Side-chain replacements in a nanobody directed at Killer protein

The starting design is a 115-residue nanobody modelled against Killer protein from Alphaproteobacteria. Residues are numbered sequentially along each chain, not by an antibody scheme. Every structure and every effect on binding described here comes from computational prediction, and none has been measured.

Starting design: EVQLVESGGGLVQAGESLRLSCAASGSISSVRNVGWYRQPPGKQREGVAAILITGLIEYAESVKGRFAISKANAKNTVYLQMNSLRPEDTAVYYCKVLDRYAAYWGQGTQVTVSS

Target, possibly one domain of the full protein: MLLHSRIRHKGLKRLVAKGDQRGLNSGWVPRIKRILNALDVAVSPMELDMPGWRLHELKGERAGTFSVRVTGNWRVTFRWDDEGPYDVHLEDYHGS

Co-folded model of the target and the binder:
């Protein structure tokens, strides 16, 4: 289960906690919801290896962080512990 | 472990259809996701279609509206219906099943679409 307390990005947090999509690009919301729903049920990061999502683990000082693509350079990023996904964020990402 | 065997590939003309099957050696009712991937000649393997345990389905943009993935749990089989085939769909197609611990892959089946 993806708890809003484990989400860093305020827009994503509101969406999970209240269903409120203010602060998110409306064209991205359907894709973001699909990603968040997958995170909610996943038992490993590997479950997010879906067509077009470009799941990968970041390198260097961000090792242990996973990334899936929303659109363009925008990514949902997250870490993983024994309770599931945490530090869930939405960010503009230019490398890895 | 789960063994996967793909079938249904072959040579077809552009615009025709094929149906791929992936038979699993064990139950697939509790797997975390199932999917189809393809490796075009000289290119990296890419995702085509997948079903999560929740029933959520995703397609690669290049196949949306033309391909349909389905799963028959009672038959331990995953299907890929491929309509309106194009030469760009030419690839080895692989079935993948993800359980809680590992991903399992089939050996692949060749699909060749001539113009």
């Amino acid at each position: 289960m993806l708890l809003h307390s484990r989400i860093r990005h305020k827009g994503l947090k509101r969406l999970v906690a209240k269903g409120d999509q203010r602060g998110l690009n409306s064209g991205w919301v359907p894709r973001i919801k699909r990603i968040l729903n997958a995170l909610d049920v996943a038992v490993s990061p590997m479950e997010l290896d879906m067509p077009g999502w470009r799941l990968h683990e970041l390198k260097g000082e961000r090792a242990g962080t996973f990334s899936v693509r929303v659109t363009g350079n925008w990514r949902v990023t997250f870490r993983w512990d024994d309770e599931g996904p945490y530090d869930v964020h939405l960010e503009d990402y230019h490398g890895s | 472990e789960v063994q996967l065997v793909e079938s249904g590939g072959g040579l077809v003309q552009a615009g025709e259809s094929l149906r791929l099957s992936c038979a699993a050696s064990g139950s697939i009712s509790s797997v975390r996701n199932v999917g189809w991937y393809r490796q075009p000649p000289g290119k990296q393997r890419e995702g085509v279609a997948a079903i999560l345990i929740t029933g959520l389905i995703e397609y690669a943009e290049s196949v949306k509206g033309r391909f349909a993935i389905s799963k028959a749990n009672a038959k331990n089989t995953v299907y890929l219906q491929m309509n309106s085939l194009r030469p760009e769909d030419t690839a080895v197609y692989y079935c993948k099943v993800l359980d809680r611990y590992a991903a399992y892959w089939g050996q692949g089946t060749q699909v060749t679409v001539s113009s």

The nanobody sits against a surface of helices and loops. In CDR1, Arg32 forms a salt bridge with target Glu47, hydrogen bonds to the backbone of target Val41 and touches target Val43, while Asn33 hydrogen bonds to the backbone of target Glu47. In CDR2, Ala50, Leu52, Thr54 and Leu56 lie over target Arg34, Ala38, Val41, Met50 and Pro51. The binder's Glu58 and the backbone of Ile57 both engage target Arg34. Framework Tyr37 and CDR3 Lys96 meet target Asp49, and CDR3 Leu98 rests on target Met46 and Glu47. Each round alters the working design, the best found up to that point, and is judged against it.

Round 1 tests the mutant Asn33 to Val; predicted target binding is enhanced. The CDR1 asparagine's hydrogen bond to the backbone of target Glu47 gives way to packing against target Glu47 and Met50. A compact nonpolar group may suit the neighbourhood of the methionine better than an amide does. Val33 enters the working design.

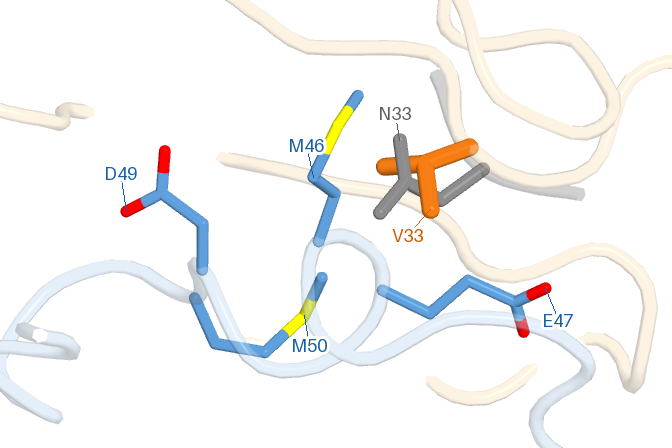
Asn33 to Val near target Glu47 and Met50, with the old side chain in gray, the new one in orange and target residues in blue. In every panel, a dashed line is a polar contact in that particular model; only those that persist from model to model count as bonds in the text.

In round 2, Leu98 to Trp yields a much looser predicted binder. The tryptophan keeps the leucine's contacts with target Met46 and Glu47, reaches target Ser44 and hydrogen bonds to target Glu47. However, binder Glu58 loses touch with target Pro51. The large ring may shift the binder at a cost that its added contacts cannot repay.

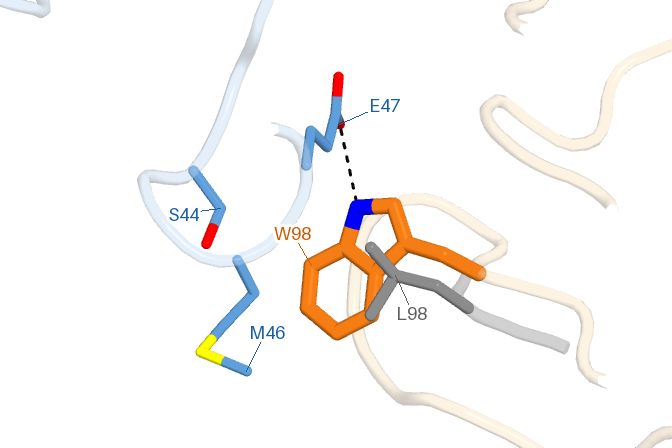
Leu98 to Trp beside target Ser44, Met46 and Glu47.

Round 3 combines Leu98 to Met with Ala102 to Tyr, and computed affinity declines. Methionine covers the same target residues as leucine, while tyrosine replaces a faint contact with target Met46 and finds no stable partner. Binder Leu56 gains contact with target Arg34, but Tyr37 loses its hydrogen bond to target Asp49. The effects of the two CDR3 replacements cannot be separated.

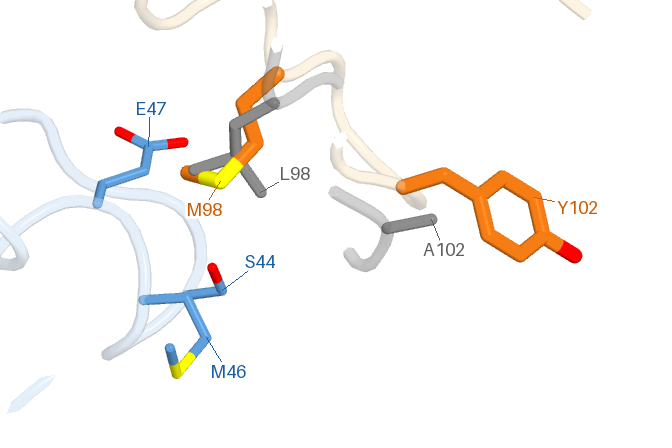
Leu98 to Met and Ala102 to Tyr, with target Ser44, Met46 and Glu47.

Round 4 tests the double mutant Glu58 to Leu and Tyr101 to Ile; predicted binding is greatly diminished. The variant cannot be placed reliably on the target. Binder Tyr101 has no lasting contact in the working design, whereas Glu58 pairs with target Arg34 and lies against target Met50, Pro51 and Trp53. Removing that charge is the likelier cause, although the pair does not prove it.

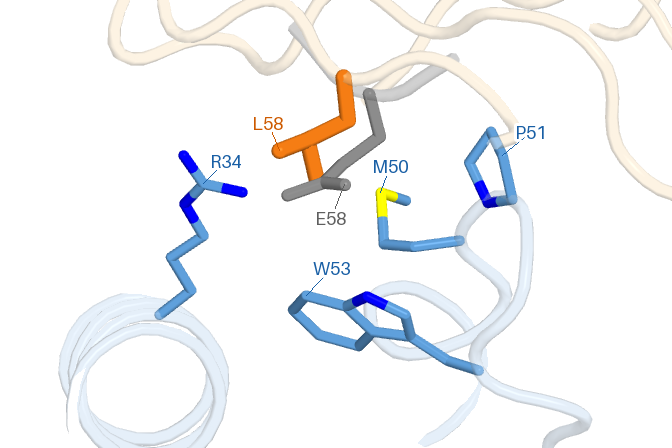
Glu58 to Leu among target Arg34, Met50, Pro51 and Trp53.

In round 5, Glu58 to Lys, applied alone, yields a far looser predicted binder. Again no dependable arrangement of the complex emerges. Lysine would put a positive charge beside target Arg34 where the salt bridge stood. Together with the leucine variant, this suggests that the position needs an acid.

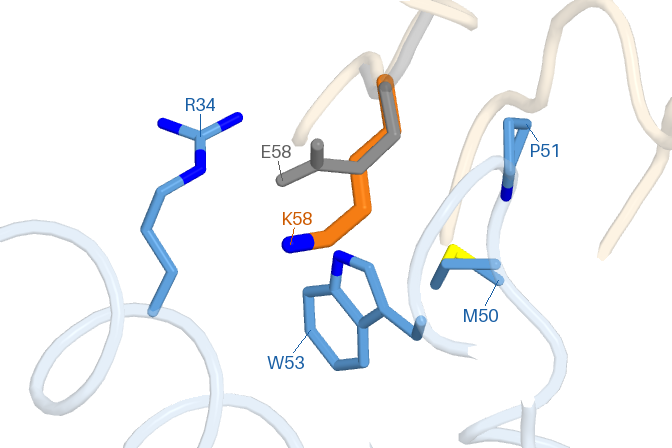
Glu58 to Lys near target Arg34 and Trp53, with the variant laid onto the earlier design's pose.

In round 6, the Arg32 to Asn variant's computed affinity falls steeply. Its position on the target is uncertain. Arginine is long enough to span the backbone of target Val41, the side chain of Val43 and the charge of Glu47. A short, neutral asparagine probably cannot do all three, and it cannot form the salt bridge.

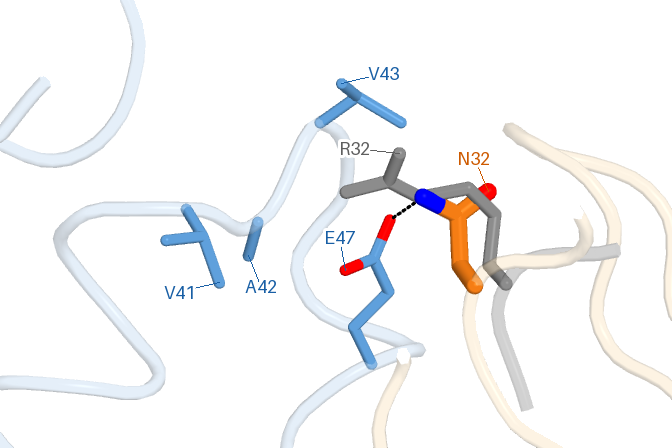
Arg32 to Asn beside target Val41, Val43 and Glu47.

Round 7 tests the mutant Ala102 to Trp; predicted binding is diminished. The alanine only grazes target Met46, and tryptophan makes no persistent contact, so the contacts offer little explanation. The result does suggest that the aromatic ring placed here in round 3 could have contributed to that decline.

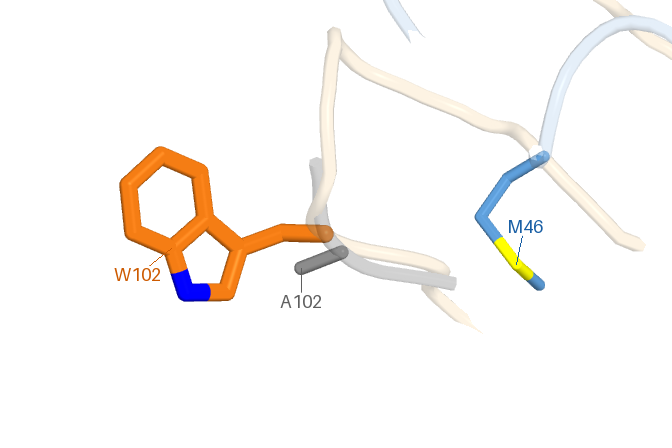
Ala102 to Trp near target Met46.

In round 8, Leu52 to Asn yields a much tighter predicted binder. Both side chains touch target Met50. Elsewhere, binder Leu56 gains contact with target Trp53, and Val33 loses contact with target Met50. These modest changes do not explain so large a gain, though a smaller, polar residue may let CDR2 settle more favorably. The working design now carries Val33 and Asn52.

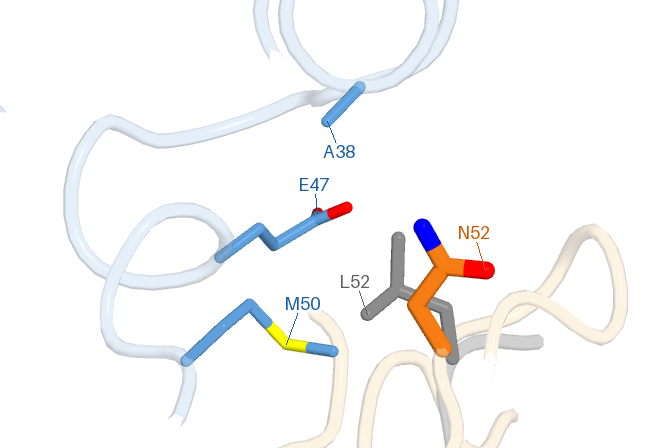
Leu52 to Asn with target Ala38, Glu47 and Met50.

In round 9, the Lys96 to Arg variant's computed affinity is on par with the working design. Either side chain forms a salt bridge with target Asp49, which suggests that the charge matters more than the group carrying it. Lys96 is retained.

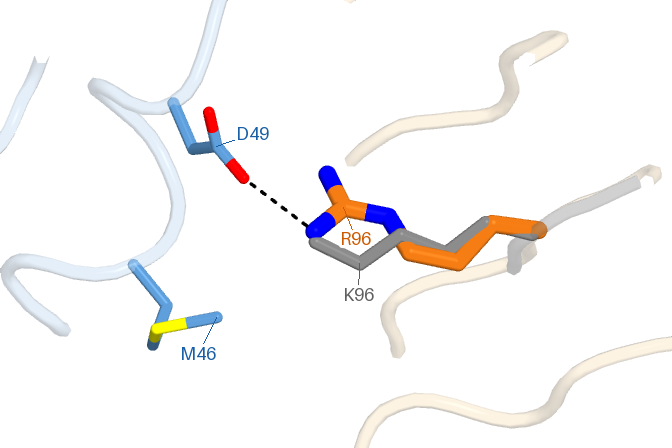
Lys96 to Arg beside target Met46 and Asp49.

Round 10 tests the double mutant Val33 to Leu and Leu56 to Phe; predicted binding is diminished. Binder residue 33 trades its contact with target Glu47 for target Asp49 and Met50. The phenylalanine adds target Met50 to the leucine's contacts with Arg34 and Trp53, while binder Tyr37 loses its hydrogen bond to target Asp49. Two larger side chains converging on one methionine may crowd it, but neither can be blamed alone.

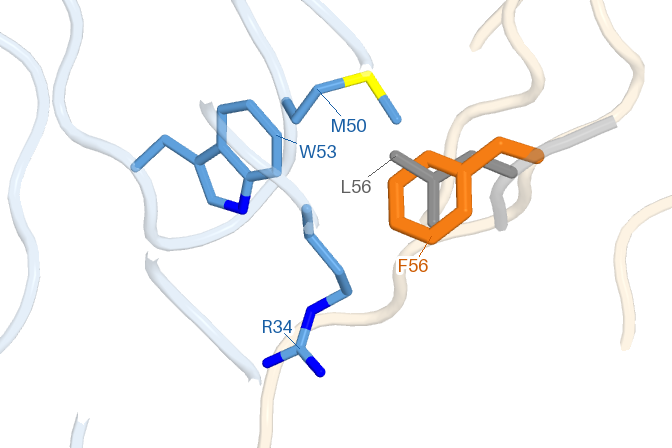
Leu56 to Phe against target Arg34, Met50 and Trp53.

In round 11, Thr54 to Phe yields a looser predicted binder. Both residues rest on target Val41. Binder Arg100 and Tyr101 gain contacts with target Ser44, while Asn52 draws away from target Met50. The rigid ring finds no new partner of its own and may tilt the binder unfavorably.

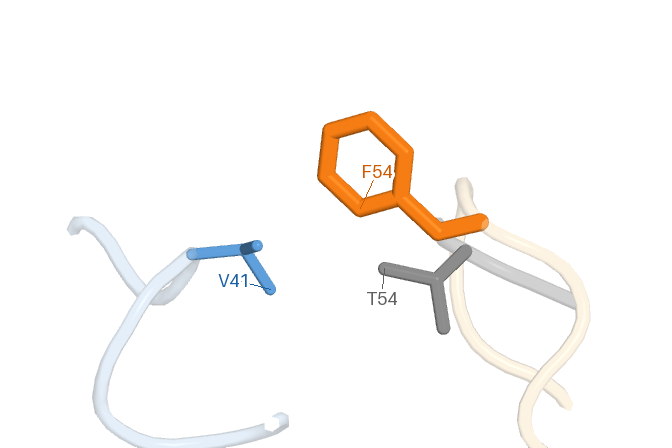
Thr54 to Phe beside target Val41.

Round 12 combines Ala50 to Val with Arg100 to Trp, and computed affinity drops sharply. No trustworthy pose is obtained. In the working design, Ala50 fits against target Met50 and Pro51, and Arg100 lies on target Val43. A branched residue could crowd the first site, or the indole could disturb the second.

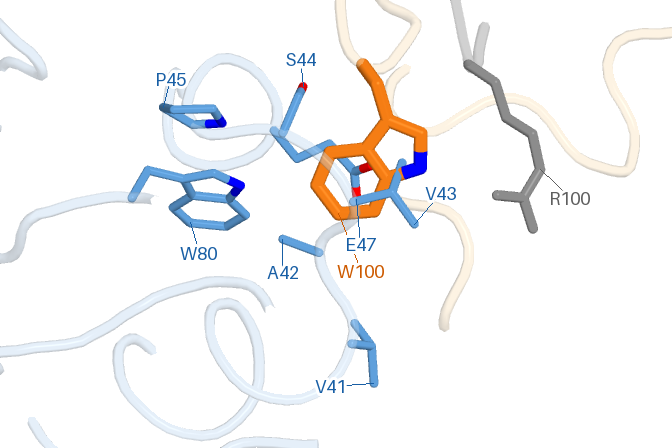
Arg100 to Trp near target Val43, Ser44 and Trp80, with the variant laid onto the earlier design's pose.

Round 13 tests the double mutant Thr54 to Ser and Leu56 to Met; predicted binding is enhanced. Serine keeps the contact with target Val41, and methionine adds target Met50 to the contacts with Arg34 and Trp53. Binder Ile53 now reaches target Val41, while Asn52 loosens its contact with target Met50. A flexible methionine may fit this patch more easily than a branched leucine or a ring, but the gain belongs to the pair. Both replacements join Val33 and Asn52 in the working design.

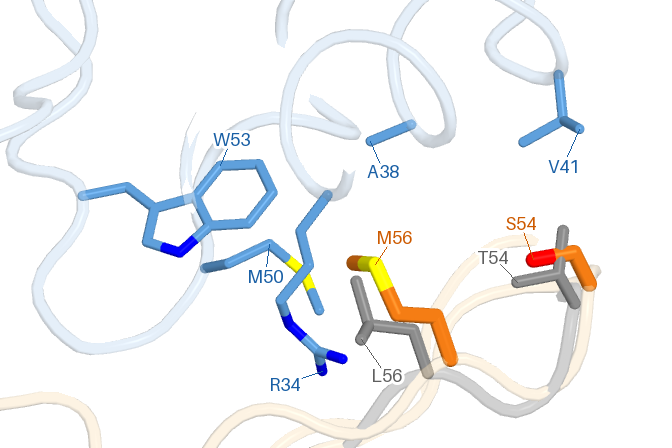
Leu56 to Met and Thr54 to Ser, with target Arg34, Val41, Met50 and Trp53.

In round 14, Arg32 to Ile with Arg100 to Tyr yields a far looser predicted binder. Isoleucine touches target Met46 and Glu47 but lacks the arginine's salt bridge and hydrogen bond, and tyrosine gives up the contact with target Val43. The pose shifts: binder Asn52, Ile53 and Ser54 now meet target Glu47, the latter two leave target Val41, and Tyr37 loses its bond to target Asp49. Given round 6, removal of Arg32 could account for much of the decline.

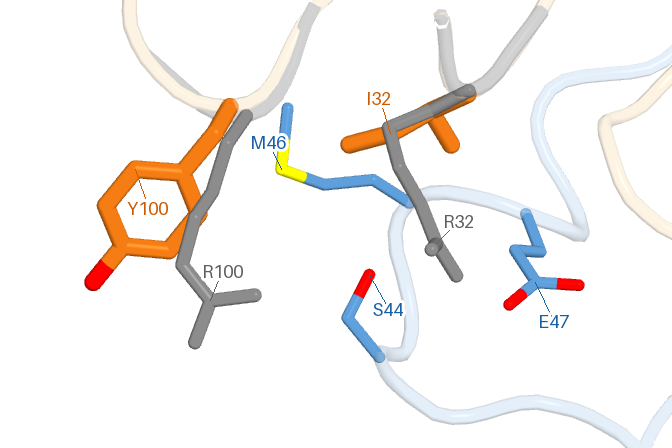
Arg32 to Ile and Arg100 to Tyr near target Ser44, Met46 and Glu47, with the old binder laid onto the new pose.

In round 15, the Ser54 to Arg variant's computed affinity is about level with the working design. Arginine keeps the contact with target Val41 and adds a salt bridge to target Asp40. An exposed ion pair may barely repay the cost of shedding water and ordering a long side chain. Size alone thus seems not to explain the earlier phenylalanine result. Ser54 stays.

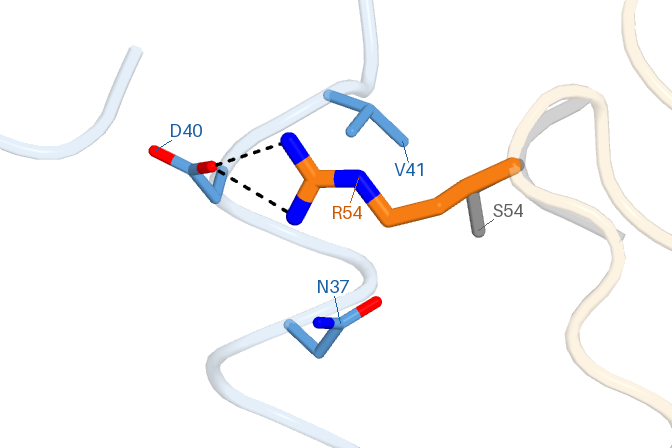
Ser54 to Arg with target Asn37, Asp40 and Val41.

Round 16 tests the mutant Asn52 to Tyr; predicted binding is greatly diminished. Asparagine only brushes target Ala38, Val41 and Met50, whereas tyrosine presses on target Ala38 and Met50. Binder Val33 regains target Met50, but Met56 loses it, and Ile53 and Ser54 both leave target Val41. The ring appears to prop the rest of CDR2 away from the surface.

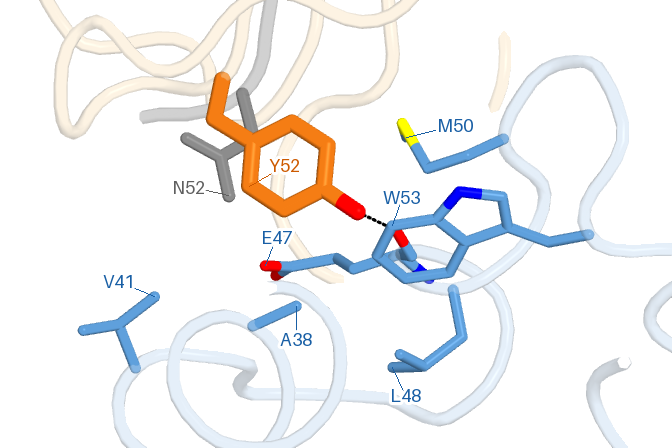
Asn52 to Tyr among target Ala38, Val41 and Met50.

In round 17, Ala50 to Arg yields a much looser predicted binder. The complex has no well-defined pose. The alanine's methyl group lies against target Met50 and Pro51, a nonpolar spot that probably cannot house a long, charged side chain. This is consistent with a lack of room for valine in round 12.

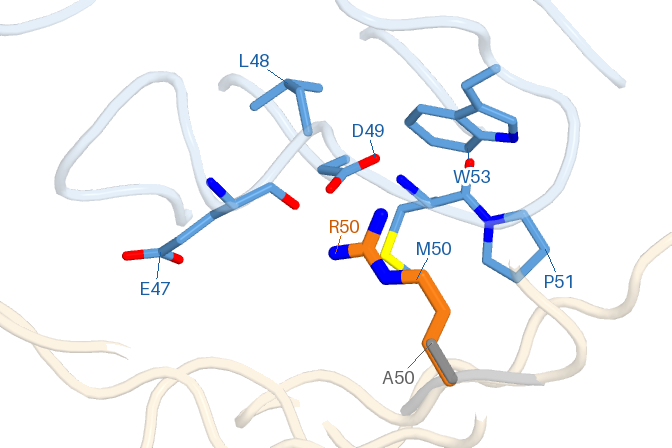
Ala50 to Arg near target Met50 and Pro51, with the variant laid onto the earlier design's pose.

In round 18, the Asn52 to Val variant's computed affinity declines markedly. Valine contacts target Met50 more firmly than asparagine, and binder Val33 also regains that residue, but Ile53 and Ser54 again leave target Val41. Because valine is small, bulk cannot be the whole explanation. Leucine, tyrosine and valine all trail asparagine, suggesting that its polarity or its effect on loop shape matters.

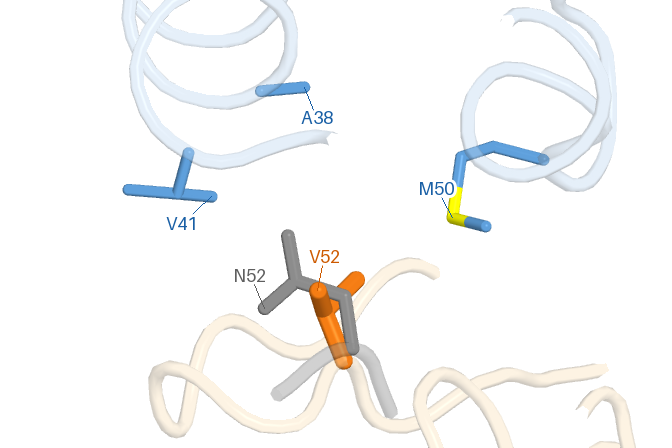
Asn52 to Val beside target Ala38, Val41 and Met50.

Round 19 tests the double mutant Ile53 to Lys and Met56 to Leu; predicted binding is diminished. Lysine abandons the isoleucine's contact with target Val41. Leucine keeps target Arg34 and Trp53 but no longer reaches Met50. Each replacement removes a nonpolar contact, and either could contribute.

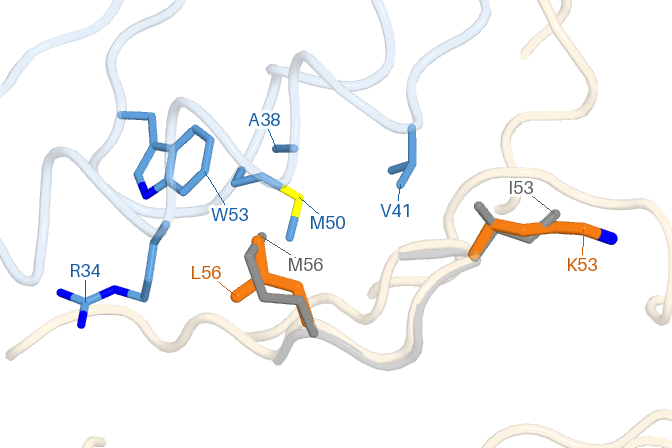
Met56 to Leu and Ile53 to Lys, with target Arg34, Val41, Met50 and Trp53.

The best design overall is that of round 13, carrying Asn33 to Val, Leu52 to Asn, Thr54 to Ser and Leu56 to Met. It is predicted to bind far better than the starting design, and its interface is modelled with confidence.

Final design: EVQLVESGGGLVQAGESLRLSCAASGSISSVRVVGWYRQPPGKQREGVAAINISGMIEYAESVKGRFAISKANAKNTVYLQMNSLRPEDTAVYYCKVLDRYAAYWGQGTQVTVSS

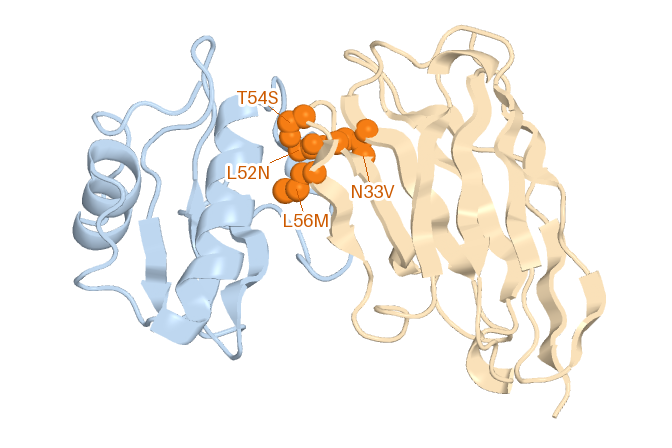
The whole final complex, with the target in pale blue, the binder in pale orange and side chains that differ from the start as orange spheres.

The predictions favor a binder that complements three charges on this target: Arg32 facing target Glu47, Glu58 facing target Arg34, and lysine or arginine at position 96 facing target Asp49, which Tyr37 also hydrogen bonds. Between these, they favor modest nonpolar side chains: Val33 on target Glu47, Ala50 on target Met50 and Pro51, and Leu98 on target Met46 and Glu47. In CDR2, the preferred arrangement has a small, polar Asn52 that scarcely touches the target, Ile53 and Ser54 on target Val41, and a flexible Met56 across target Arg34, Met50 and Trp53. Arginine does about as well as serine at position 54.

The predictions argue against removing the charge at binder position 32 or 58, enlarging Ala50, making position 52 hydrophobic, or placing aromatic rings at 52, 54, 98 or 102. An added contact is favored only with caution, since several variants gain one locally while losing others nearby and are predicted to bind more weakly.